Student: A tryptophan sits on a helix in this site on ModE, a transcriptional regulator from Bacteroidales.

The target sequence is MHRPYKIVSQLEIDKNGGCFLNPRRVELLQLILERGSILAASKELRMSYQQAWAIIKEINTAAPLPVVSRQRGGTHGGGAVLTNFGMKMLERYAAIQQKYAQMLLDLDDDLQELCVF

The starting minibinder is SDEAEREARREQYEREAEDLPDQLEGMQDEFRDEFEDLRDRLRDGDGDPDELRREIRDLQKELRRMLAGFARYERNLFRGYAEFLREN

Co-folded model of the target and the binder:
């Protein structure tokens, strides 16, 4: 028996009514950590550089400490890195996301029972 | 307190304004590095030349969009700061 009903949702963490983190923003931060470049990360997400930069600025403004900082110098010119706070924030988000995903699995089971006729 | 919150807001505006040249420089550096990479690959025959030329054009368009967006951000920041000063 297939399951025709499903709960569709995503985890968003707001600060004072504005978005702080969601799955796409977290993916951007993860790619910046991996690539060291906002431009490279934006290309992988098929988002403009301007969109990526605006998201990073919003996150840094909303966070209690900087999440992303500019790496200066070296042969690569312009680079970006996650701060120690930024990396810890990602770890905490992942833990929350895991609990959220488990709750959705439990609710999906309840949904299937509700639709028994 | 209200006085501490107002001082914190003033400091935030001033810090953001002081950081604008560095942010612009970082953006320009990332685009410059990518332009140089694409130009070098085109010169060296490393990849499809028509695709590389298209990527260069797309990068130029994105740079123009980014500079326009940065100018809007700067204008909005200054406007907000000016309004904050008038009210305080």
């Amino acid at each position: 028996m297939h399951r025709p009903y499903k709960i569709v949702s995503q985890l968003e963490i707001d600060k004072n009514g504005g978005c702080f983190l969601n799955p796409r923003r977290v993916e951007l931060l993860q790619l910046i950590l991996e690539r060291g470049s906002i431009l490279a990360a934006s290309k992988e997400l098929r988002m403009s550089y301007q969109q990526a930069w605006a998201i990073i600025k919003e996150i840094n403004t909303a966070a209690p400490l900087p999440v992303v900082s500019r790496q200066r110098g070296g042969t690569h010119g312009g680079g970006a890195v996650l701060t120690n706070f930024g990396m810890k924030m990602l770890e905490r988000y992942a833990a929350i996301q895991q609990k959220y995903a488990q709750m959705l699995l439990d609710l999906d089971d309840d949904l299937q029972e509700l639709c028994v006729f | 307190s209200d006085e501490a919150e107002r001082e914190a807001r003033r400091e935030q505006y001033e810090r953001e304004a002081e950081d604008l040249p560095d942010q612009l420089e970082g953006m320009q550096d990332e685009f410059r590095d990518e332009f140089e990479d694409l130009r070098d690959r085109l010169r060296d025959g490393d990849g499809d030349p028509d695709e590389l030329r298209r990527e260069i054009r797309d990068l130029q368009k994105e740079l123009r969009r980014m500079l326009a967006g940065f100018a809007r951000y700067e204008r909005n920041l200054f406007r907000g700061y000016a309004e904050f000063l008038r009210e305080n």

How does the binder meet that tryptophan?

Tutor: The target's W53 touches M27 on binder helix 1, and F70 and Y73 on helix 2. Other binder residues reach the target's I38, L39, Y49 and several basic side chains. All structures and outcomes here are computed predictions, not laboratory measurements. Each design is compared with the best so far, called the reference.

Student: The first design combines E30→R, M66→R and Y73→H. E30 hydrogen-bonds to the target backbone at I38 and L39, M66 touches target Y49, and Y73 meets target W53 and K57. Would this be a step backward?

Tutor: Yes, predicted binding worsens sharply, and no reliable bound arrangement emerges. Reversing a charge and disturbing the packing could both hurt, but these mutations can't be separated.

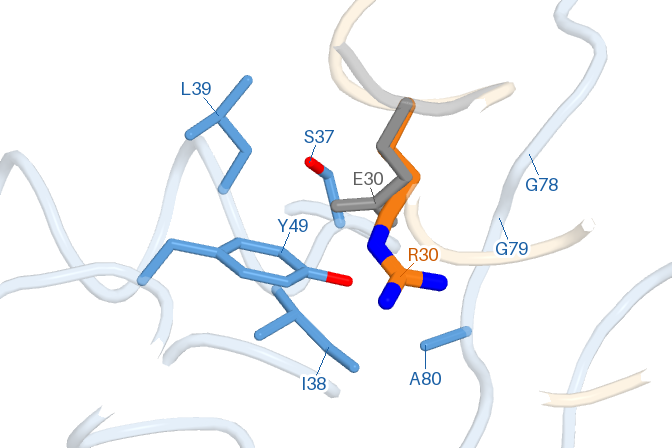
E30→R is overlaid on the reference pose near target I38, L39 and Y49, with the old side chain gray, the new one orange and target residues blue. Only one of the repeated predictions is pictured each time, with dashes for its possible hydrogen bonds; the description keeps to bonds found in a majority of the models.

Student: Binder M27 lies against target Y49 and W53. Is binding lost with M27→E?

Tutor: Yes, predicted binding declines steeply, and the binder's placement becomes uncertain. Methionine probably suits these aromatic rings, whereas a carboxylate would be costly to bury between them.

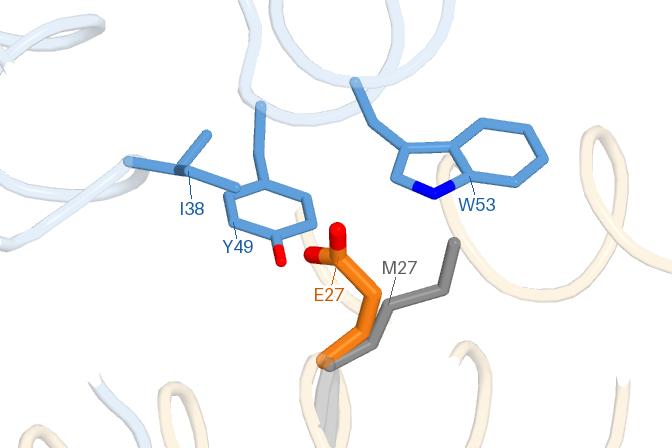
M27→E is overlaid on the reference pose beside target I38, Y49 and W53.

Student: On helix 2, E62 touches target S48 and Y49 and hydrogen-bonds to the Y49 backbone. Does the E62→I design retain less affinity than the reference?

Tutor: Yes, it is predicted to retain far less, with no dependable pose. Isoleucine's side chain can't hydrogen-bond, which suggests the link to the backbone matters.

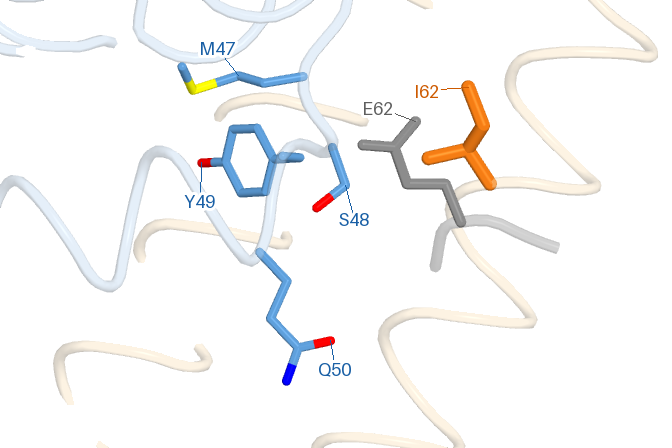
E62→I is shown with target S48, Y49 and Q50.

Student: Binder Q23 grazes target W53 and K57, while E30 and E62 hold the target's backbone. Would Q23→W, E30→Y and E62→W together set the binder back?

Tutor: Yes, modelled binding is much worse, and the complex is uncertain. Bulky rings probably can't replace the two carboxylates, though no single mutation can be blamed.

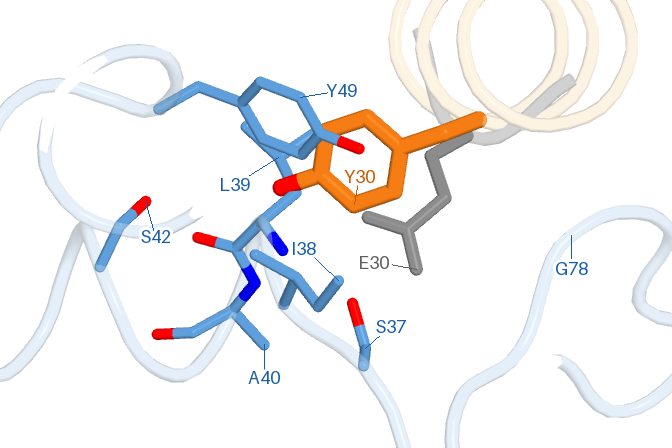
E30→Y is overlaid on the reference pose near target S37, I38, L39 and Y49.

Student: Next come E25→D, E34→L and E62→S. E25 brushes target R70, E34 touches target L39 and pairs with K43, and E62 bonds to the target's Y49 backbone. Is binding lost?

Tutor: Yes, computed binding falls greatly, leaving no trustworthy contacts to inspect. Serine may be too short to reach that backbone, and leucine can't form the salt bridge. Either could contribute.

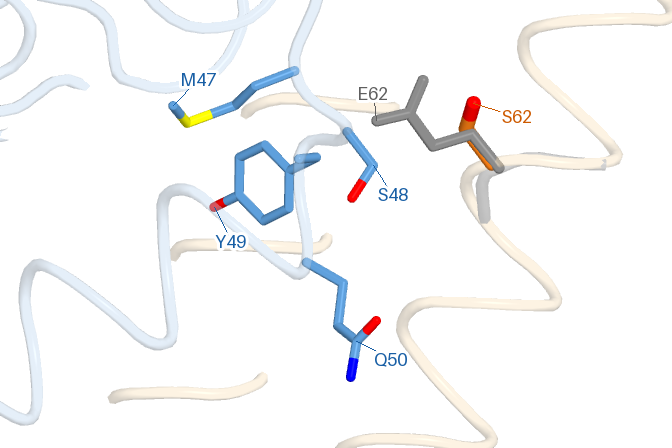
E62→S is overlaid on the reference pose beside target S48, Y49 and Q50.

Student: Binder F31 rests against target L39 and Y49, which E34 and E62 respectively also touch. Does a design with F31→N, E34→Y and E62→N retain less affinity?

Tutor: Yes, far less is expected, and no clear pose appears. Losing a hydrophobic ring and two acidic contacts at once offers several possible causes.

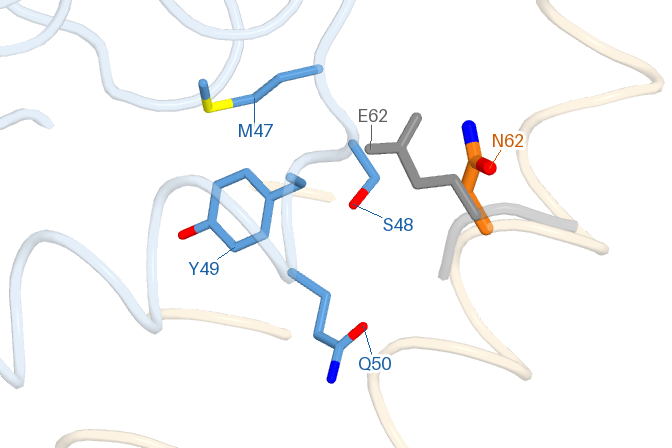
E62→N is overlaid on the reference pose beside target S48, Y49 and Q50.

Student: Binder E30 touches target I38 and bonds to the backbone there and at L39. Would E30→A alone be a step backward?

Tutor: Yes, predicted binding worsens greatly, with no settled placement. Alanine adds neither bulk nor charge, so the likely cause is the missing glutamate. Backbone NH groups at the start of a helix are natural partners for a carboxylate.

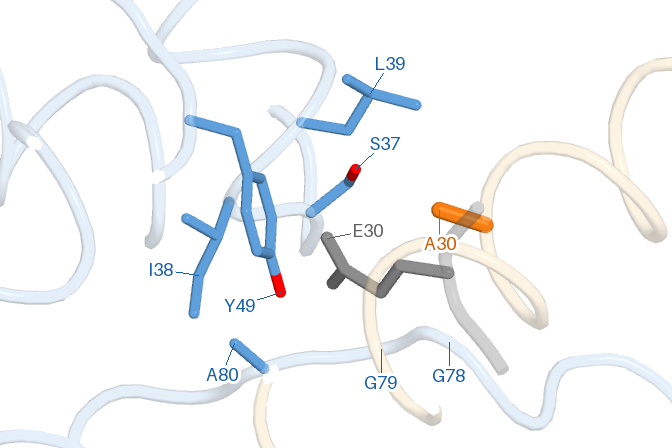
E30→A is shown with target S37, I38, L39 and Y49.

Student: The reference is still the starting design, where D29 on helix 1 forms a salt bridge with target R70. Is binding lost with D29→Q?

Tutor: No, a large gain is predicted, and this becomes the reference. Q29 lies against the target's loop at G77 and G78. Target R70 now hydrogen-bonds to binder Q23 and pairs with E30, which also gains packing against target L39. Removing a competing charge may free the arginine for better-placed partners.

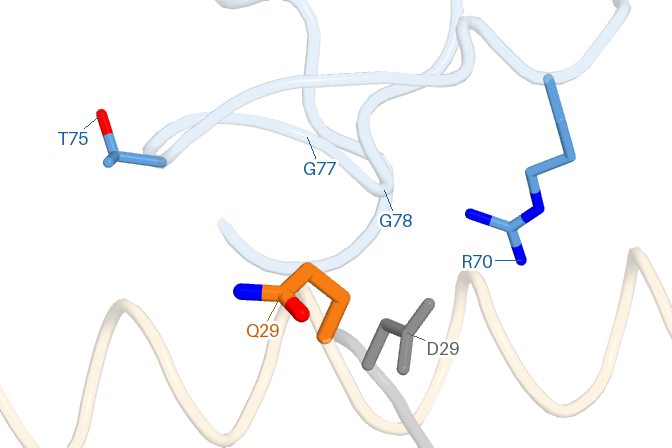
D29→Q is shown with target R70, G77 and G78.

Student: Binder Q23 now hydrogen-bonds to target W53 and R70. Does the Q23→V design retain less affinity than the reference?

Tutor: Yes, its predicted affinity is lower. Valine touches W53 but makes neither hydrogen bond, and binder E30 loses its salt bridge to R70. A polar partner at position 23 may help position that arginine.

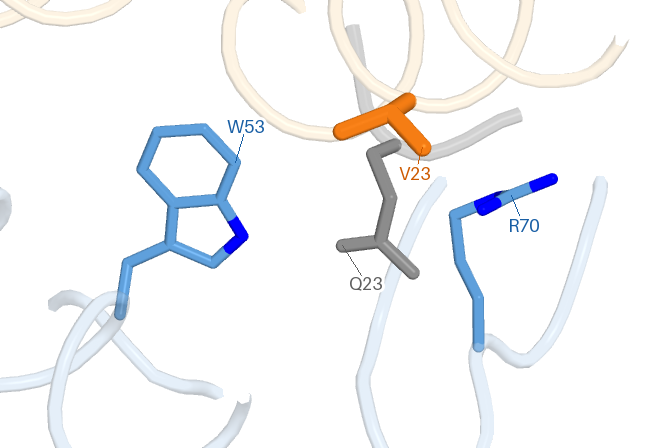
Q23→V is shown with target W53 and R70.

Student: N76, on binder helix 2, has no consistent contact with the target. Would N76→D be a step backward?

Tutor: No, the prediction is more like standing still, so the reference stays. D76 finds no steady partner either, which probably explains the tolerance. Binder E30 picks up a contact with target G78, without evident benefit.

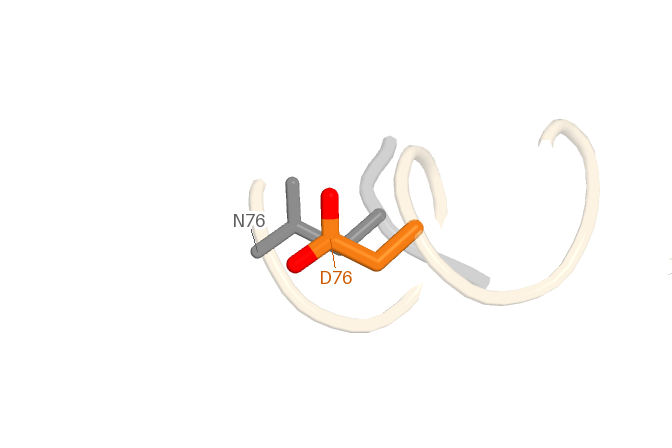
N76→D is shown with no target residue close enough to draw.

Student: Besides holding target I38 and L39, binder E30 now hydrogen-bonds to target S37 and Y49 and pairs with R70. Is binding lost with E30→F?

Tutor: Yes, modelled binding declines severely, and no convincing complex forms. Phenylalanine can't supply those polar interactions and may crowd the site.

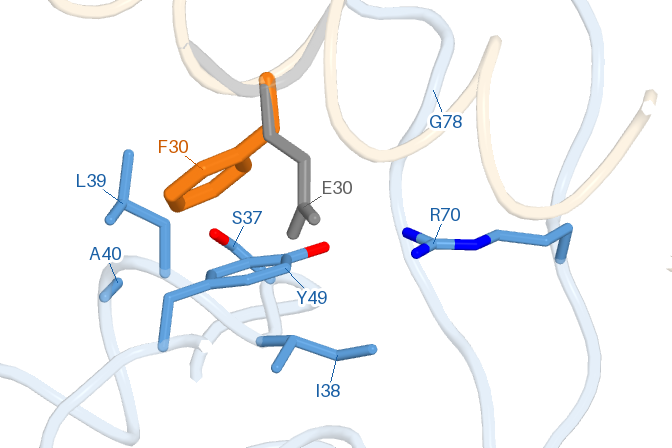
E30→F is overlaid on the reference pose among target S37, I38, L39, Y49 and R70.

Student: Consider Q29→A, F31→Y and F70→L. Q29 touches target G77 and G78, F31 touches target L39 and Y49, and F70 touches target W53. Does this design retain less affinity?

Tutor: Yes, it is predicted to retain less. The binder shifts: A29 only skims the loop, Y31 keeps just L39, and L70 leaves W53 and grazes target Q50. Binder D19 reaches target W53 and K57, but binder Q23 loses its hydrogen bonds and M27 slips off W53. Poorer aromatic packing is plausible, though no mutation is isolated.

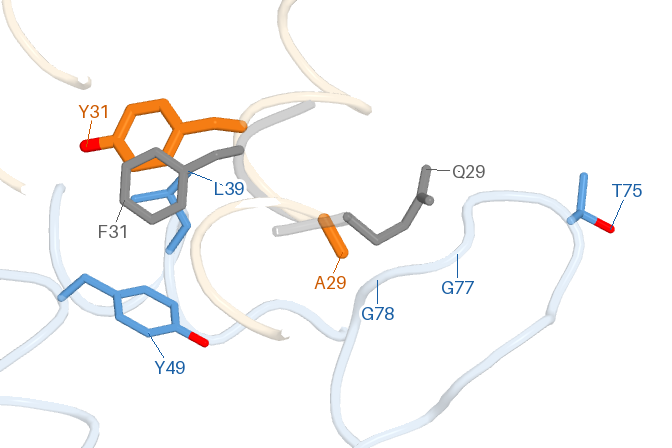
Q29→A and F31→Y are shown with target L39, Y49, G77 and G78.

Student: G69, on binder helix 2, only just reaches target Q50. Would G69→Y be a step backward?

Tutor: No, it is a predicted step forward, and it joins D29→Q in the reference. Y69 lies against target Q50 and W53, and binder Q23 also gains packing on W53. The ring probably fills space that glycine leaves empty. That seems to outweigh the losses: binder M27's contact with W53, E30's bond to the target's L39 backbone, and E62's packing against target Y49.

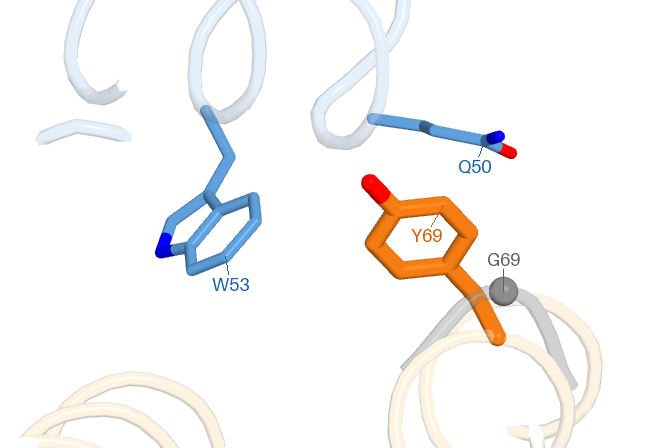
G69→Y is shown with target Q50 and W53.

Student: Binder E30 still hydrogen-bonds to target S37, Y49 and the I38 backbone, and it pairs with R70. Is binding lost with E30→K?

Tutor: Yes, predicted binding drops a long way, and the binder can't be reliably placed. Lysine can't accept hydrogen bonds as the carboxylate does, and its charge may repel target R70. As with the other mutations here, losing the glutamate is the likely problem.

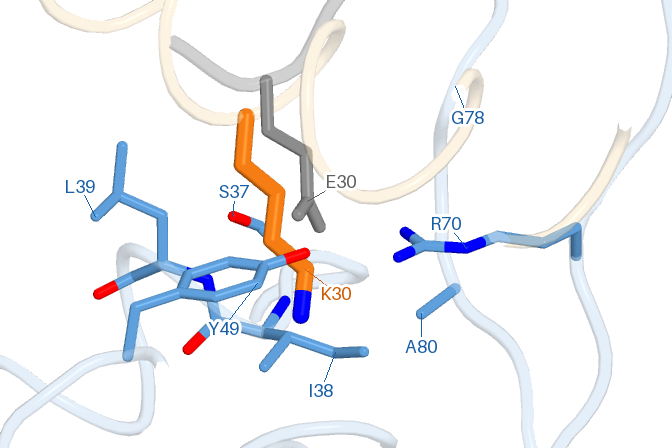
E30→K is overlaid on the reference pose among target S37, I38, L39, Y49 and R70.

Student: On helix 2, binder F70 leans on target W53. Does the F70→N design retain less affinity?

Tutor: Yes, it is expected to retain less. N70 still touches W53 and even hydrogen-bonds to it, binder L24 and M27 gain contact with that ring, and binder E16 bonds to target T61. However, binder Q23 loses its bond to W53, while E30 and F31 lose packing against target Y49 and L39, respectively. These mixed contacts don't settle the cause, but a phenyl ring may suit the tryptophan better than a small amide.

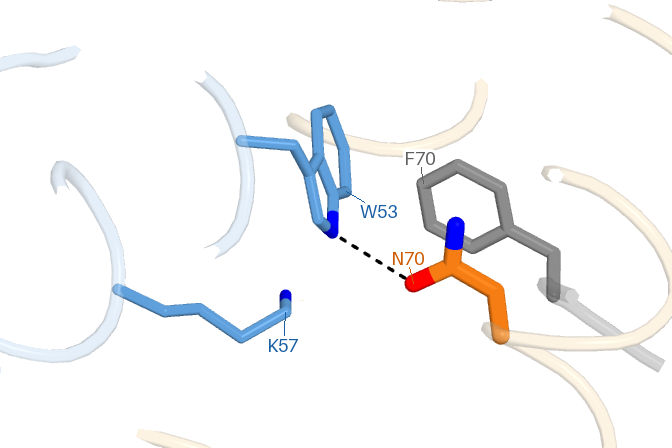
F70→N is shown with target W53 and K57.

Student: In this reference, binder E34 simply touches target L39. Would E34→D be a step backward?

Tutor: No, predicted affinity is about the same, and the reference keeps E34. D34 maintains the L39 contact and forms a salt bridge with target K43, so either acid seems to fit.

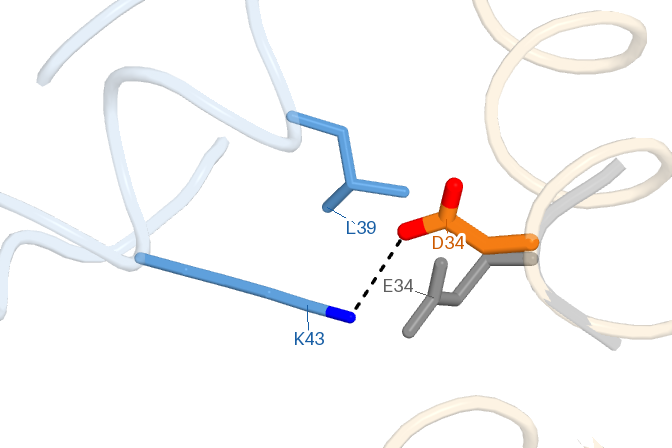
E34→D is shown with target L39 and K43.

Student: Now take Q12→N, Q23→D and N76→D. Q12 brushes target T61, Q23 rests on target W53 and hydrogen-bonds to it and R70, and N76 has no regular partner. Is binding lost with these mutations?

Tutor: No, predicted binding improves, and all three are kept. D23 stays against W53 and forms salt bridges with target K57 and R70. Binder D22, M27 and E62 gain packing against target R70, W53 and Y49, respectively, while E30 loses its packing on Y49. An acid between two basic residues is a plausible cause, since N12 still only brushes T61 and N76→D alone changes little in an earlier reference. Still, no design isolates Q23→D.

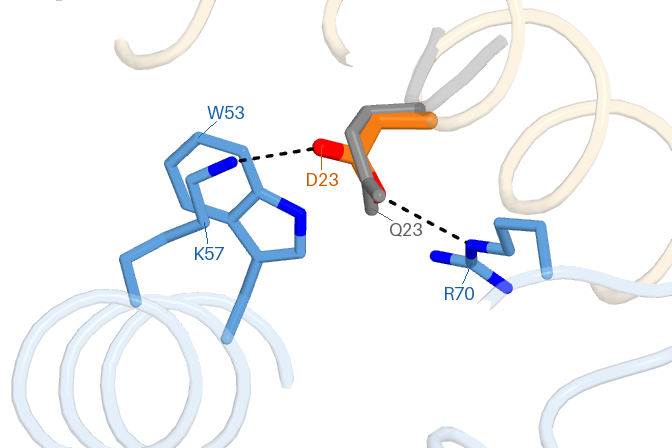
Q23→D is shown with target W53, K57 and R70.

Student: Which design comes out best overall?

Tutor: That last one, carrying Q12→N, Q23→D, D29→Q, G69→Y and N76→D. It is predicted to bind far better than the start, with a confidently modelled interface.

Its sequence is SDEAEREARRENYEREAEDLPDDLEGMQQEFRDEFEDLRDRLRDGDGDPDELRREIRDLQKELRRMLAYFARYERDLFRGYAEFLREN

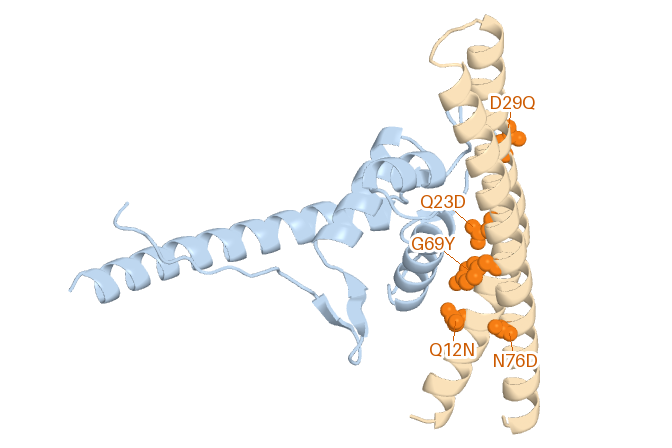
The final complex is shown with the target pale blue, the binder pale orange and side chains that differ from the start as orange spheres.

Student: So what does this target want from a binder?

Tutor: The predictions favor glutamates at binder positions 30 and 62, reaching the target backbone at I38 and Y49. They favor methionine at 27 and aromatic rings at 69 and 70 around target W53. Binder F31, M66 and Y73 extend that packing, although their mutations come only in combinations. Position 29 does better with glutamine than aspartate, position 23 seems to want a polar, probably acidic, partner for target R70, and position 34 accepts either acid. The predictions argue against replacing either backbone-binding glutamate, putting an acid at 27, or trading the ring at 70 for a small polar group.